# Tuning a nanobody against HifB

The target is the fimbrial protein HifB from Haemophilus influenzae.

Target sequence: MLDIPPKPDAAFLAKHGSFMQIAIRSRLKLFYRPAKLSLDPFDAMKKVVFKATPKGVLVDNQTPYYMNYIGLLHQNKPAKNVKMVAPFSQAVFEAKGVRSGDKLKWVLVNDYGADQEGDAIAQ

Starting nanobody, numbered sequentially rather than by an antibody scheme: QVQLQESGGGLVQAGGSLRLSCTASGRTFIIRTMGWFRQAPGKDREFVAAIRISDGGTDNAGSVKGRFTISRDNAKNTVYLQMNSLKPEDTAVYYCAASLLKRAIKEDEYQYWGQGTQVTVSS

Computed backbone of the complex, before any changes:
């Protein structure tokens, strides 16, 4: 017995655009306009948190997307051990002297193979 | 990380030509821009030319415009600097550099540097 609970959120209103839910795999499929685009990949990149630690930067990806980082710069110097950070996962990129409040620049390759660059403030 | 090796420097008469090569090794897939800088004795290191890996777009310093051409061979992870109409003022140590950024023309935008190759232009 599988039951897909309805979403009570007003974002379910079908008249505001098409969307689908990707996170549910079910043998019984109710037609159900999911909020699967409730977090756009570009917006998700901005929600990743970068925390200063003694060993460098803790990159905390609390999004449903893989973050394929290829670089992280502090004072224009590249961090070491930069790697992809899985959904809802964390990694430490090694860098010396990172303090809370410091500006960081990140570089990643998105799911379409395109480079994205952005800034962050180390927390 | 990334290692860079220059070659092709040497002594050449004014008006002559020389071609420098720079081969990248290591994590070359992260490189987005490669460039050349030069440093004459007693002077600051200055930008010469850069090429973007993705689209082959180039930037050239005004002092070498029309005389120097940067090019690349992505299959060999190599960039070239063709230097024509050389002048004694072009005498310098030439450095290859690589950047994680899609466009880089300032020294501090480059994270990886070669050891340099001497170019001497005699009058």
């Amino acid at each position: 017995m599988l039951d897909i609970p309805p979403k009570p959120d007003a974002a379910f209103l079908a008249k505001h655009g098409s969307f689908m839910q990707i996170a549910i795999r079910s043998r019984l499929k109710l037609f159900y306009r999911p909020a699967k685009l409730s977090l756009d990949p570009f917006d998700a990149m901005k929600k990743v948190v970068f925390k200063a630690t003694p060993k460098g930067v803790l990159v905390d990806n609390q999004t449903p997307y893989y973050m394929n980082y290829i670089g992280l710069l502090h004072q224009n110097k590249p961090a070491k051990n930069v790697k992809m950070v899985a959904p809802f996962s964390q990694a430490v990129f090694e860098a010396k002297g990172v303090r809370s409040g410091d500006k960081l620049k990140w570089v990643l390759v998105n799911d379409y193979g395109a480079d994205q660059e952005g800034d962050a403030i180390a927390q | 990380q990334v290692q860079l090796q220059e070659s092709g420097g040497g002594l050449v008469q004014a008006g002559g030509s020389l071609r420098l090569s720079c081969t990248a090794s290591g994590r070359t897939f992260i490189i987005r821009t490669m460039g050349w800088f030069r440093q004459a004795p007693g002077k600051d290191r200055e930008f010469v030319a850069a090429i973007r890996i993705s689209d082959g777009g180039t930037d050239n310093a005004g002092s070498v415009k029309g005389r120097f051409t940067i090019s690349r061979d992505n299959a060999k992870n190599t960039v070239y600097l063709q230097m024509n109409s050389l002048k004694p003022e072009d005498t310098a140590v030439y450095y290859c550099a690589a950047s994680l950024l899609k466009r880089a023309i300032k020294e501090d935008e480059y994270q990886y540097w070669g050891q340099g190759t001497q170019v001497t232009v005699s009058s």

All structures and binding effects here are computed estimates that experiments would have to confirm.

## The CDR3 loop

What happens with Y112->H in the nanobody's CDR3? The change is computed to be strongly unfavorable. Y112 rests against P78 in a target loop, whereas histidine hardly reaches it, and the binder shifts, bringing its L101 against target K105. Aromatic rings often stack well on proline, and the smaller, more polar histidine ring may be a poor substitute.

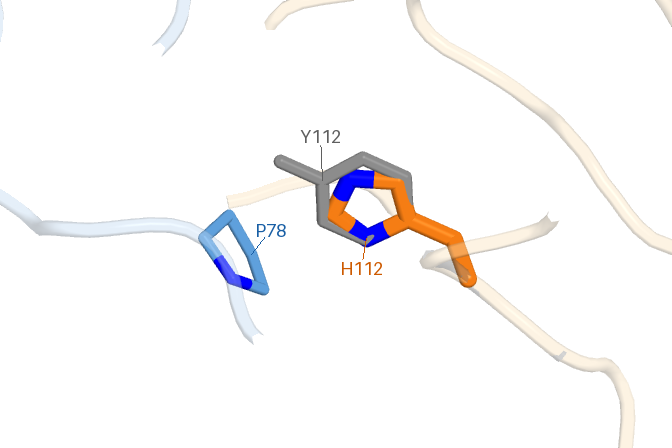
Y112->H beside target P78, with the old binder laid onto the new pose, the old side chain in gray, the new in orange and the target in blue. The close-ups each come from a single predicted structure, whose polar contacts are dashed; the description keeps to bonds found in a majority of the models.

How does a larger side chain fare, with L101->W? This variant is computed to be about neutral, so leucine stays. L101 only grazes target L73, K105, V107 and E117, while tryptophan presses against them all. However, binder K102 loses its backbone hydrogen bond to target E117, which may cancel the gain.

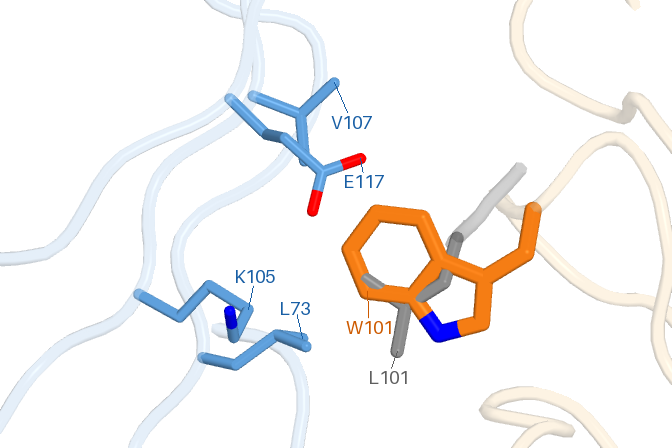
L101->W among target L73, K105, V107 and E117.

And a smaller one, with L101->T? It is computed to be unfavorable. Threonine settles against target E117 in a shifted pose, without leucine's light contacts to L73, K105 and V107. Since tryptophan is tolerated, this position may need nonpolar reach across the target's strands.

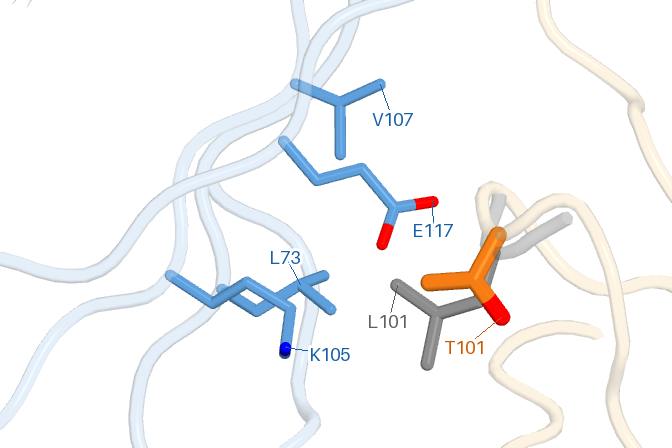
L101->T with target L73, K105, V107 and E117.

What if L100->G removes the neighboring side chain? The effect is computed to be very unfavorable. L100 sits loosely over target I70, G71, L73, P78, V107 and E117, and with glycine no reliable binding pose emerges. Lost cover for this mostly nonpolar patch could be responsible, as could a floppier loop.

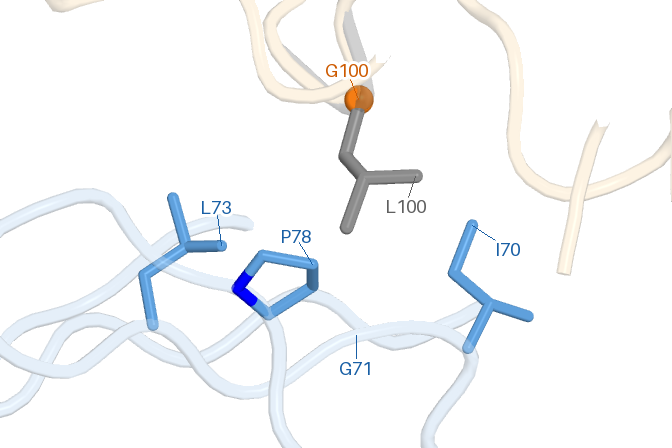
L100->G laid onto the parent's pose, near target I70, G71, L73 and P78.

What does a charge do there, with L100->D? This too is computed to be strongly unfavorable, and the binder's placement becomes uncertain. Aspartate would probably have to shed water beside the nonpolar residues that leucine skims, with the like charge of target E117 nearby.

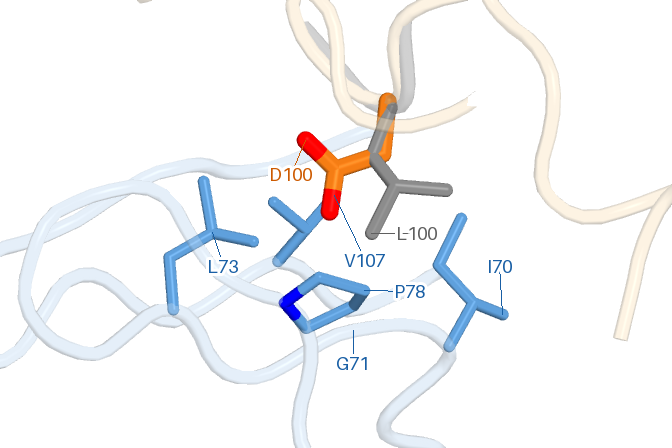
L100->D laid onto the parent's pose, near target I70, G71, L73, P78 and V107.

How does Y112->L, trading a ring for an aliphatic chain, turn out? The swap is computed to be highly unfavorable. Tyrosine's packing on target P78 gives way to a complex that cannot be modelled with confidence, suggesting that hydrophobicity alone is not enough here.

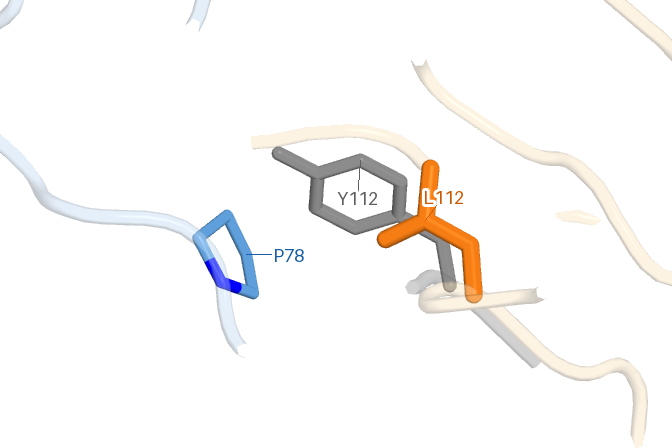
Y112->L beside target P78.

Does moving a branch point, with L100->I, make a difference? It is computed to be favorable, and I100 enters the parent sequence. Where leucine makes only glancing contacts, isoleucine fits against target G71, L73 and V107. Target G71 has no side chain, so branching nearer the binder's backbone may fill the space above it better.

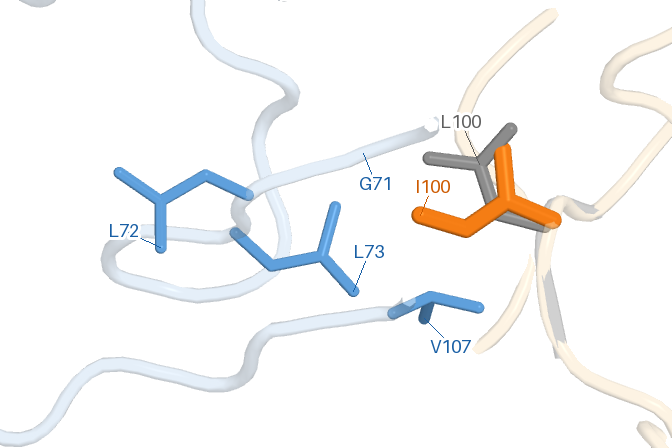
L100->I with target G71, L72, L73 and V107, the old binder laid onto the new pose.

## Around target P78 and N76

What does similar branching do in Y112->V? This change is computed to be strongly unfavorable. Valine has no lasting contact with target P78, and the nanobody moves so that its F29 lies there instead. Binder R32 gains a salt bridge to target E117 and binder Y110 a backbone hydrogen bond to target N76, while binder K102 comes off target D115. The new contacts apparently cannot make up for those lost.

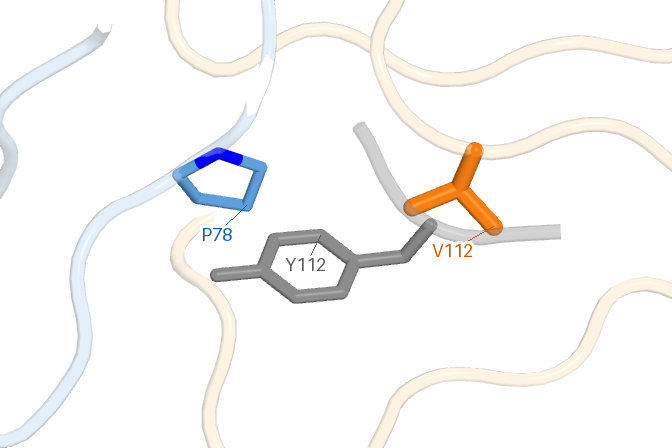
Y112->V beside target P78.

What about an acidic side chain, with Y112->E? The variant is computed to be unfavorable. Glutamate also leaves target P78, and the binder shifts with the same gains and losses as for valine, while its I100 also parts from target V107. The contacts do not explain why the penalty is milder.

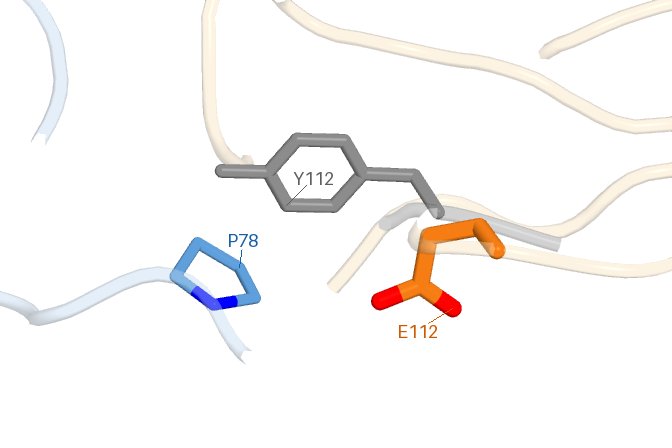
Y112->E beside target P78.

Does removing a CDR3 charge with D108->L matter? The change is computed to be essentially neutral and is not kept. Aspartate and leucine both merely brush target N76, so this side chain probably contributes little in the current parent sequence.

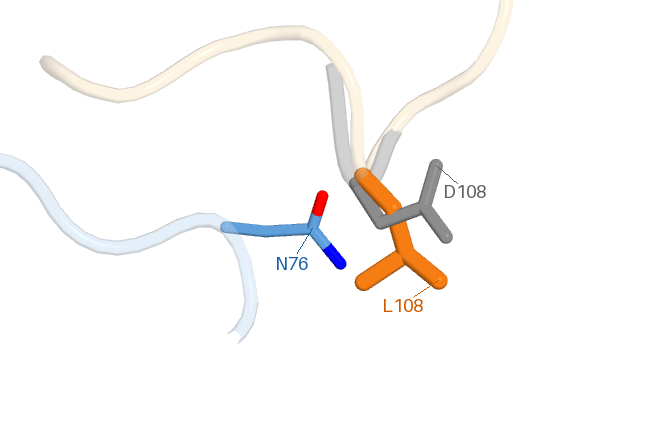
D108->L near target N76.

## CDR1 and target I70

What comes of I30->T in CDR1? It is computed to be favorable, and T30 joins I100 in the parent sequence. Threonine lies against target I70 just as isoleucine does. The gains appear in CDR3, where Y110 makes a backbone hydrogen bond to target N76, and Q111 both packs against N76 and hydrogen bonds to it. The smaller residue may let the nanobody seat more closely against that loop.

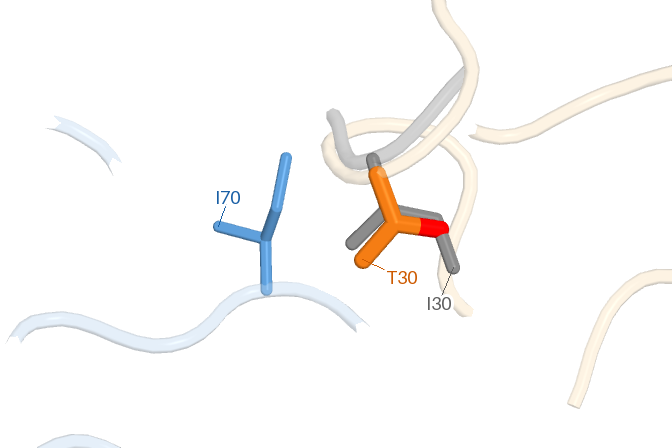
I30->T beside target I70.

How does T30->M/Y112->R, spanning CDR1 and CDR3, behave? The pair is computed to be very unfavorable. In the parent sequence these positions meet target I70 and P78 respectively, but the variant has no dependable pose. The other Y112 variants make arginine a likely cause, although methionine's part cannot be separated.

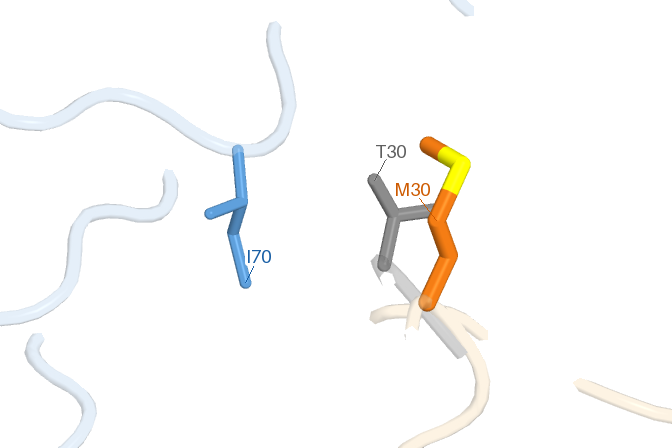
The T30->M change beside target I70.

## The N76 contacts and their surroundings

What if CDR3 becomes more hydrophobic through D108->L/Q111->F? Together the changes are computed to be strongly unfavorable, leaving no clear binding mode. In the parent sequence, D108 now makes a backbone hydrogen bond to target N76, while Q111 hydrogen bonds to N76 and nestles among L73, N76 and P78. Phenylalanine cannot replace glutamine's polar amide, which may explain the result. Still, D108->L was neutral only in an earlier parent, so either change could contribute.

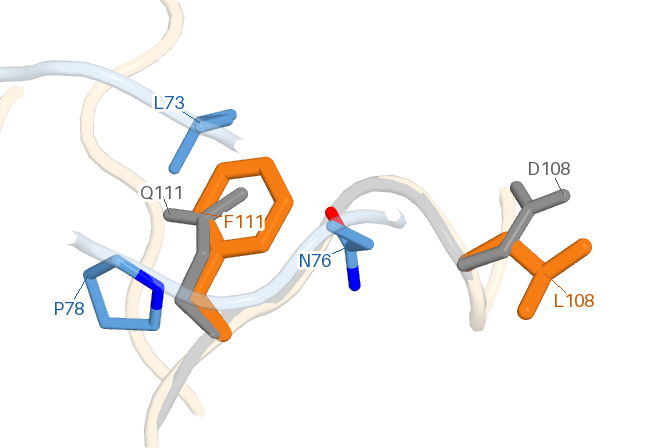
D108->L/Q111->F laid onto the parent's pose, with target L73, N76 and P78.

How does a small amide fare in Y112->N? This variant is computed to be highly unfavorable. Asparagine loses target P78 and finds no stable partner, and binder Q111 stops packing against target N76. The nanobody shifts, placing its I53 and N74 against target F19, which again suggests that tyrosine holds the pose in place.

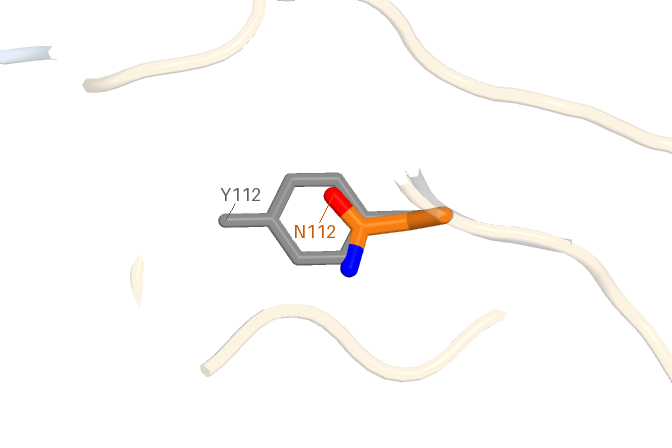
Y112->N, with the old binder laid onto the new pose and no target residue close enough to draw.

What do serines in CDR2 and CDR3 bring, with G57->S/D108->S? The combination is computed to be favorable, and both are kept. Binder position 57 has no persistent target contact before or after, and S108 retains aspartate's backbone hydrogen bond to target N76. Meanwhile, binder L101 now packs against target L73. A subtle loop adjustment is plausible, but neither serine can be credited alone.

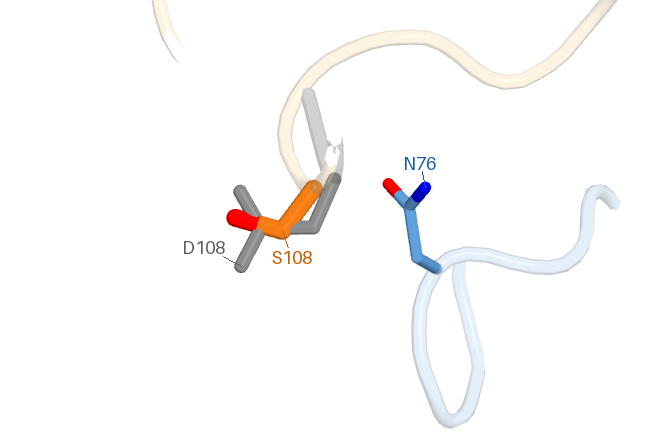
The D108->S change beside target N76.

## The whole interface

The best design carries I30->T/G57->S/L100->I/D108->S. It is computed to be far more favorable than the starting nanobody, and its interface is predicted with confidence.

Final sequence: QVQLQESGGGLVQAGGSLRLSCTASGRTFTIRTMGWFRQAPGKDREFVAAIRISDGSTDNAGSVKGRFTISRDNAKNTVYLQMNSLKPEDTAVYYCAASILKRAIKESEYQYWGQGTQVTVSS

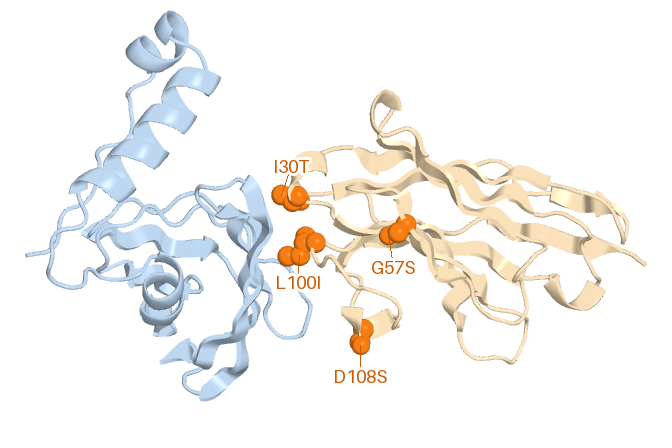
The final complex, with the target in pale blue, the binder in pale orange and side chains that differ from the start as orange spheres.

Over the target's strands, the predictions favor a well-fitted nonpolar residue at binder position 100, with isoleucine covering target G71, L73 and V107. Leucine suffices at binder 101, and threonine is preferred to isoleucine at binder 30, against target I70. The acidic target residues are met by binder R32, which forms a salt bridge to D115, and binder K102, which lies against D115 and bonds through its backbone to E117. No variant tests R32 or K102.

At the target's loops, the predictions favor binder Y112 against P78, and hydrogen bonds to N76 from binder Q111 and the backbones of S108 and Y110. Binder Q1 and R27, also untested, hydrogen bond to the backbones of target A79 and V82 respectively.

The predictions argue against glycine or aspartate at binder 100, threonine at 101, the hydrophobic pair at 108 and 111, and every replacement tried for Y112. They favor modest changes in shape that preserve the pose and its hydrogen bonds.